# Editing a minibinder against YedF

The target was the sulfurtransferase-like selenium metabolism protein YedF, possibly just one domain of it.

Target sequence: MLKVDAIGQVCPVPIIMTKNALKKIEEGKVEVSVDNKISLENLEKMSKEMGYAYNIQSSGEIYRIVINKVKENVNIIEESDNTVVVISSQFMGSGDPELGKILMKGFIYTLSEMDFLPKTILLYNEGVKLAIEGSENLNDLLVLETRGVEILSCGTCLNFYGITEKLKAGTITNMYTIAEKQLRATKVIKP

Starting binder: NNKRPPTLFEWDRIILLAKAAIAIAEKQKKKLAENGSVSEAEWKKAASQVESLLKEIIRILQGQ

Every structure and binding change here was predicted by computer, and none was measured.

## The two binder helices

We began with Ser48Tyr/Glu56Leu, both in the binder's second helix. Ser48 had rested against the target's Lys168, while Glu56 only grazed its Asn139. For predicted binding, the pair was harmful. Tyr48 reached the target's Glu133 and Leu138 as well as Lys168, and Leu56 settled against Asn139. Perhaps these larger or greasier groups suited the mostly polar surroundings poorly, but the contacts alone did not explain the loss.

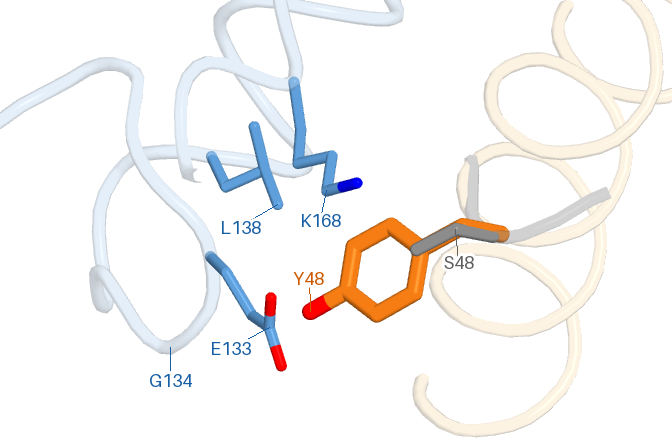
Ser48Tyr beside the target's Glu133, Leu138 and Lys168, with the old side chain gray, the new one orange and target residues blue. Here and below, any dashes link polar atoms that lie close in one sampled model; only those that persist from model to model count as bonds in the text.

Next came Phe9Leu/Ile24Lys/Glu56Leu. In the first helix, Phe9 had lain against the target's Val13, Met17 and Tyr109, and Ile24 against its Thr146; Glu56 brushed Asn139. This set fell far short of the incumbent, still the starting design, in predicted binding. No reliable bound arrangement emerged. Trading a nonpolar contact at 24 for a charge may have hurt, though three edits shared the result.

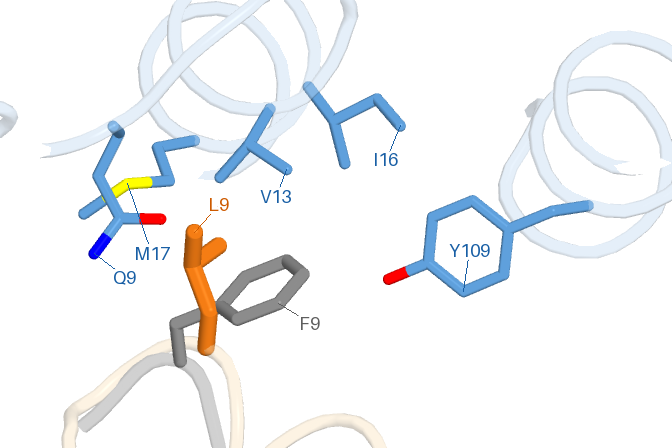
Phe9Leu, laid onto the earlier design's pose, near the target's Val13, Met17 and Tyr109.

Then we had Leu16Lys/Ala33Glu. Leu16 had leaned on the target's Val143, and Ala33 had no stable contact. This variant, it seemed from the prediction, bound more strongly than the incumbent. Lys16 lay against the target's Glu113, forming a salt bridge with it and a hydrogen bond to its backbone, while Glu33 stayed out of contact. The new charge pair was the likeliest explanation, despite the target's positive Arg147 nearby, though the edits were not tested separately. Both were carried forward.

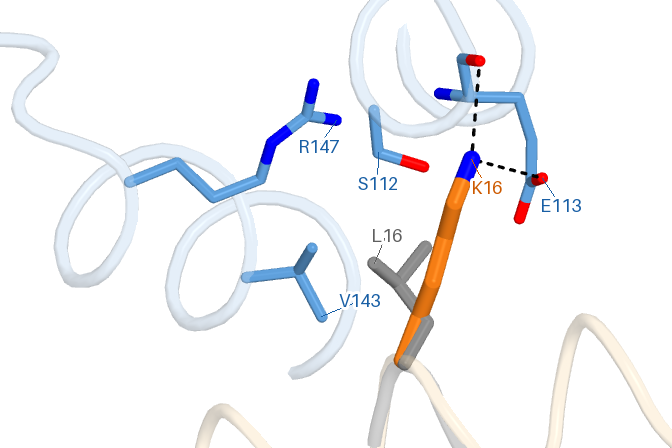
Leu16Lys among the target's Ser112, Glu113, Val143 and Arg147.

## The acidic patch and the surface around Val143

The following candidate was Arg13Pro/Ala20Val/Leu53Tyr. Arg13 had lain on the target's Tyr109 and formed salt bridges with its Glu113 and Asp140, close to the like charge of its Lys105. Ala20 touched the target's Val143 and Thr146, and Leu53 its Asn139 and Leu142. Compared with the incumbent, this binder showed a large loss of predicted affinity, and it could not be placed with confidence. Proline was a natural suspect: it cannot form those salt bridges, and it lacks the backbone hydrogen that a helix uses to hold itself together.

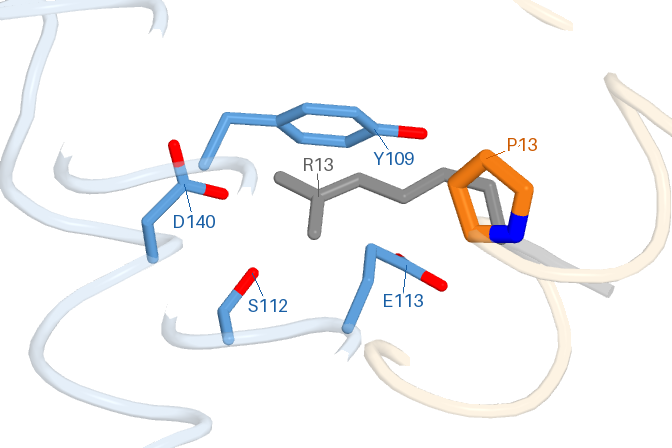
Arg13Pro, superimposed on the earlier design's pose, with the target's Tyr109, Ser112, Glu113 and Asp140.

We moved to Phe9Lys/Arg59Ala. In the incumbent, Phe9 no longer held any steady contact, and Arg59 only skimmed the target's Asn139. Modelled binding by this variant surpassed the incumbent's. Neither new residue touched the target consistently, so the contacts left the gain unexplained, but the phenylalanine had evidently been dispensable. Both edits stayed.

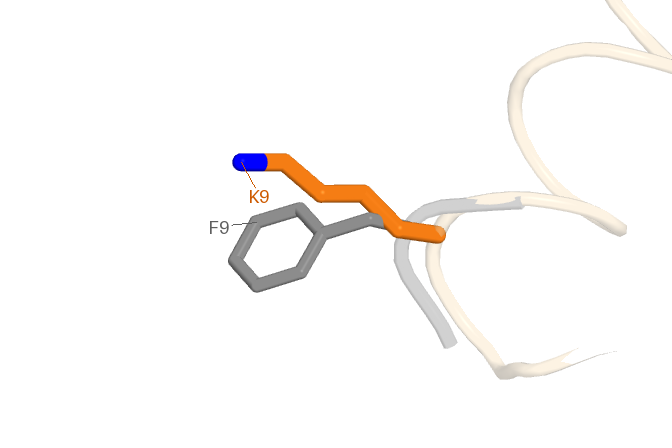
Phe9Lys, with no target residue close enough to be drawn.

Now consider Ala20Glu/Ile24Val. Ala20 had sat against the target's Val143 and Thr146, and Ile24 against that same threonine. Computed affinity after these edits turned out far lower, with no dependable model of the complex. Pressing a carboxylate against valine would cost it water without supplying an opposite charge, which may have mattered more than shortening residue 24.

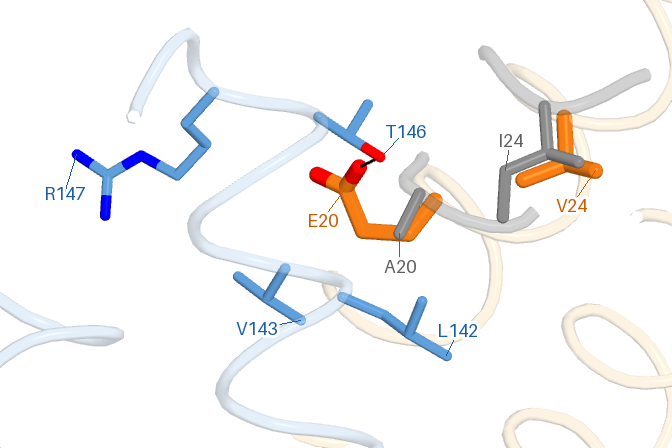
Ala20Glu and Ile24Val by the target's Leu142, Val143, Thr146 and Arg147.

Another candidate carried Lys16Glu/Leu53Tyr. Lys16 had been paired with the target's Glu113, and Leu53 had nestled against its Asn139 and Leu142. For binding, the combination was predicted to be very harmful, and the binder's position became uncertain. Reversing the charge at 16 would turn attraction to Glu113 into repulsion, which the nearby Arg147 might not offset. The tyrosine could also have contributed.

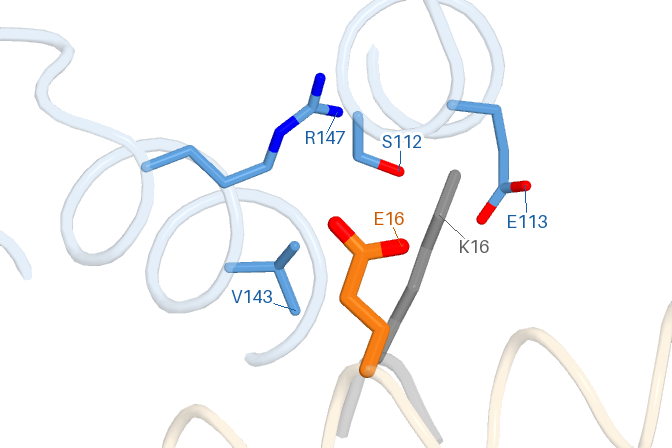
Lys16Glu with the target's Ser112, Glu113, Val143 and Arg147.

## Around Asn139 and Leu142

Next was Ala20Val/Gln49Glu/Ser52Pro. Ala20 had met the target's Val143 and Thr146. Gln49 had lain on its Leu142 and hydrogen-bonded to the backbone of its Lys168, while Ser52 bonded to its Asn139 through both side chain and backbone. The set greatly underperformed the incumbent in the calculation and gave no convincing pose. Glutamate lacks glutamine's hydrogen-bond donor, and proline would remove the serine hydroxyl and strain the helix. Either could have sufficed, so we learned little about the valine.

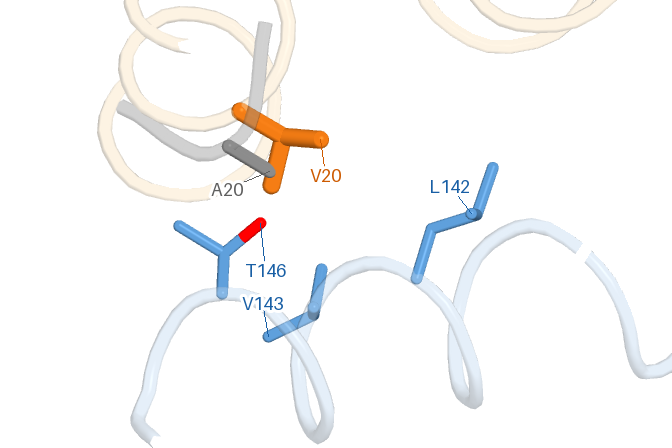
Ala20Val facing the target's Leu142, Val143 and Thr146.

With Ala23Ile/Leu53Tyr, both side chains grew. Ala23 had touched the target's Thr146, and Leu53 its Asn139 and Leu142. The variant seemed, as modelled, to bind much less strongly than the incumbent, and no trustworthy complex was found. Crowding was a plausible cause. Tyr53 had now appeared in three heavy losses, though always with other edits.

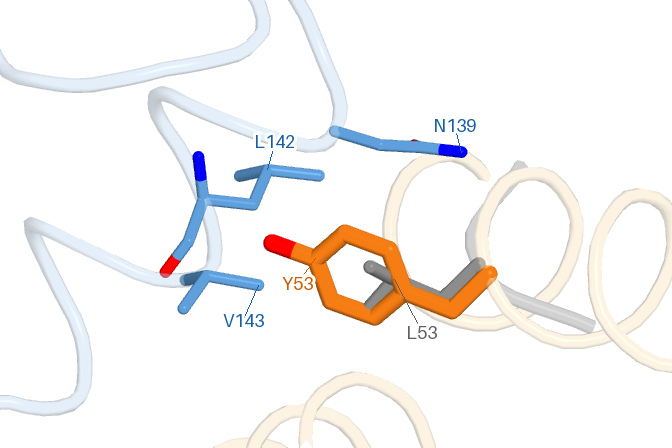
Leu53Tyr, overlaid on the earlier design's pose, beside the target's Asn139, Leu142 and Val143.

## The binder's ends and its central face

Then came Lys3Ser/Lys55Arg/Ile60Lys, one edit in the opening loop and two in the second helix. None of the old residues had a lasting target contact. Against the incumbent, this binder showed essentially no change in predicted affinity. The new residues also stayed clear of the target, which probably explained the indifference. The edits were not kept.

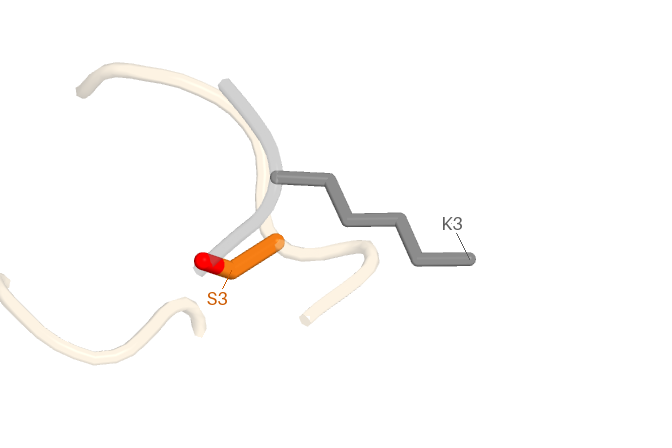
Lys3Ser, with no target residue near enough to show.

We turned to Lys16Arg/Ala23Phe/Ser52Glu. Lys16 had engaged the target's Glu113, Ala23 its Thr146, and Ser52 its Asn139. Computed binding trailed the incumbent's by a wide margin. Arg16 kept the Glu113 contacts and added a salt bridge to the target's Asp115, and Phe23 still touched Thr146. But Glu52 retained only the backbone hydrogen bond to Asn139, and the binder's Ser48 lost touch with the target's Lys168. Added bulk may have unseated the second helix, outweighing the extra salt bridge.

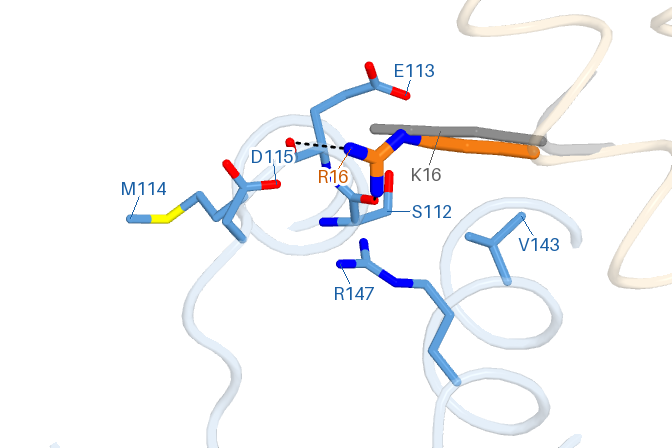
Lys16Arg near the target's Ser112, Glu113, Asp115 and Arg147.

The next set was Leu17Met/Ala20Gln/Ser52Gly. Leu17 had only brushed the target's Asn139 and Val143, Ala20 sat on its Val143 and Thr146, and Ser52 bonded to Asn139. Expected affinity came out far lower, and the binding geometry was left unresolved. Glutamine may have been too long and polar for position 20, while glycine would give up the hydroxyl at 52 and loosen the helix.

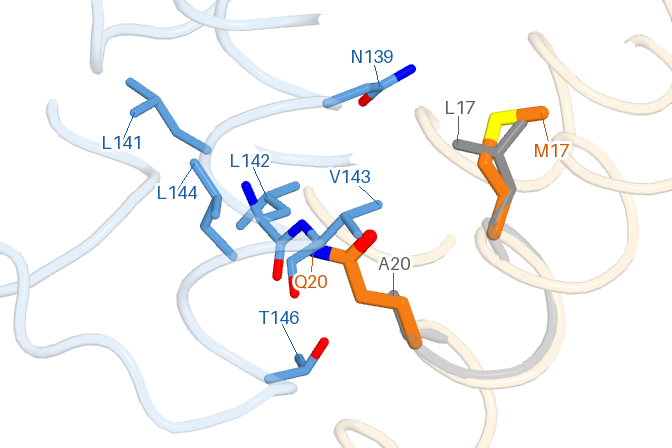
Ala20Gln and Leu17Met, placed on the earlier design's pose, near the target's Asn139, Leu142, Val143 and Thr146.

## Facing Val143 and Thr146

Then we had Lys3Ser/Ala20Val/Ser48Ala. Lys3 had made no steady contact, Ala20 touched the target's Val143 and Thr146, and Ser48 its Lys168. For modelled binding, these edits were beneficial. Val20 kept both neighbors and added the target's Leu142, Ala48 still met Lys168, and Ser3 remained out of contact. Elsewhere, the binder's Lys16 gained Val143 and its Gln49 came to rest against Lys168. The target's Glu113 lost its salt bridge to Arg13 and its packing and backbone bond with Lys16, keeping only the Lys16 salt bridge.

Valine probably filled a small nonpolar space, though alanine's preference for helices might also have helped at 48. The two earlier losses involving Val20 therefore likely came from the accompanying edits, each time including a proline. All three edits entered the incumbent.

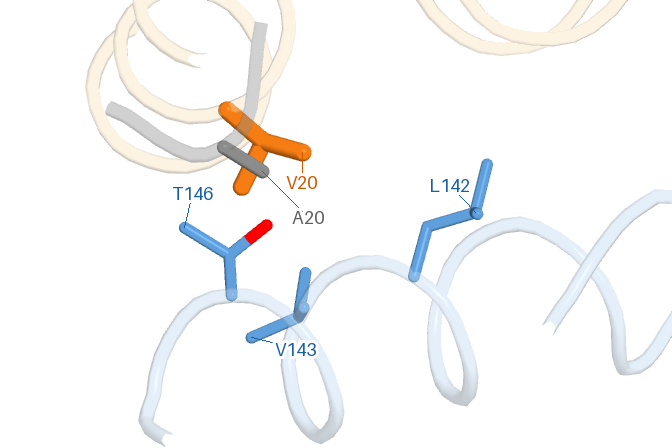
Ala20Val against the target's Leu142, Val143 and Thr146.

From there we tried Val20Leu/Glu56Thr. Val20 had fitted against the target's Leu142, Val143 and Thr146, and Glu56 by now hydrogen-bonded to its Asn139. In predicted binding, the pair stood far below the incumbent, with no credible docked structure. Leucine may have overfilled the space, and threonine may have been too short to reach Asn139.

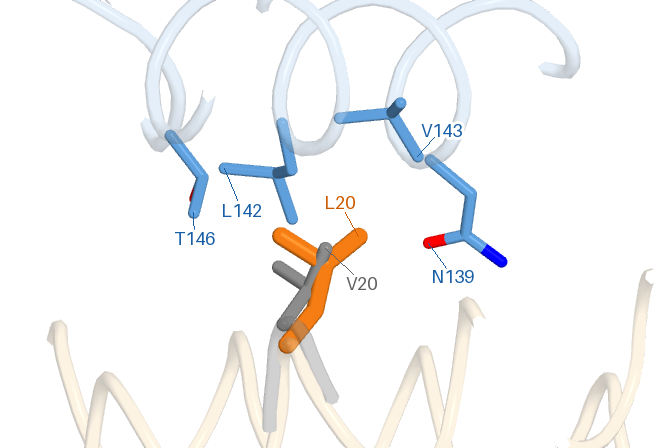
Val20Leu, set onto the earlier design's pose, with the target's Asn139, Leu142, Val143 and Thr146.

Val20Tyr/Glu56Gln changed the same two residues, the valine on Leu142, Val143 and Thr146 and the glutamate bonded to Asn139. This variant appeared in the prediction to bind far less strongly than the incumbent, and again could not be positioned reliably. Since glutamine preserves glutamate's length and can still hydrogen-bond, the large ring at 20 was the likelier cause.

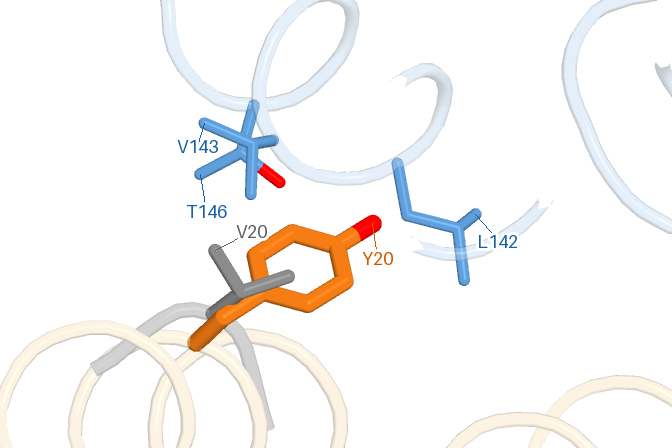
Val20Tyr, mapped onto the earlier design's pose, beside the target's Leu142, Val143 and Thr146.

## What YedF asked of a binder

The best design overall carried Lys3Ser/Phe9Lys/Leu16Lys/Ala20Val/Ala33Glu/Ser48Ala/Arg59Ala. It was predicted to bind far better than the starting design, through a confidently modelled interface.

Final binder: NNSRPPTLKEWDRIIKLAKVAIAIAEKQKKKLEENGSVSEAEWKKAAAQVESLLKEIIAILQGQ

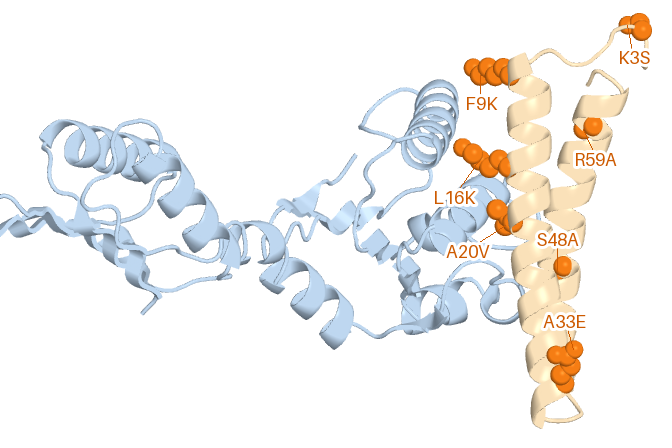
The whole final complex, with the target pale blue, the binder pale orange and side chains that differ from the start as orange spheres.

On the binder's first helix, the predictions favored two positive charges and a compact nonpolar group. Arg13 lay on the target's Tyr109 and paired with its Asp140. Lys16 paired with the target's Glu113, bonded to its Ser112 backbone and touched its Val143. Val20 fitted against the target's Leu142, Val143 and Thr146.

On the second helix, they favored keeping hydrogen-bonding groups around a modest nonpolar contact. The binder's Lys45 and Gln49 bonded to the target's backbone at Gly170 and Lys168, respectively, and joined the small Ala48 against Lys168. Ser52 and Glu56 bonded to the target's Asn139, while Leu53 and Gln49 covered its Leu142.

With the caution that edits always came in groups, the predictions argued against proline in either helix, a negative charge at 16, anything longer than valine at 20, added bulk at 23, 48 or 53, and replacing the serine at 52.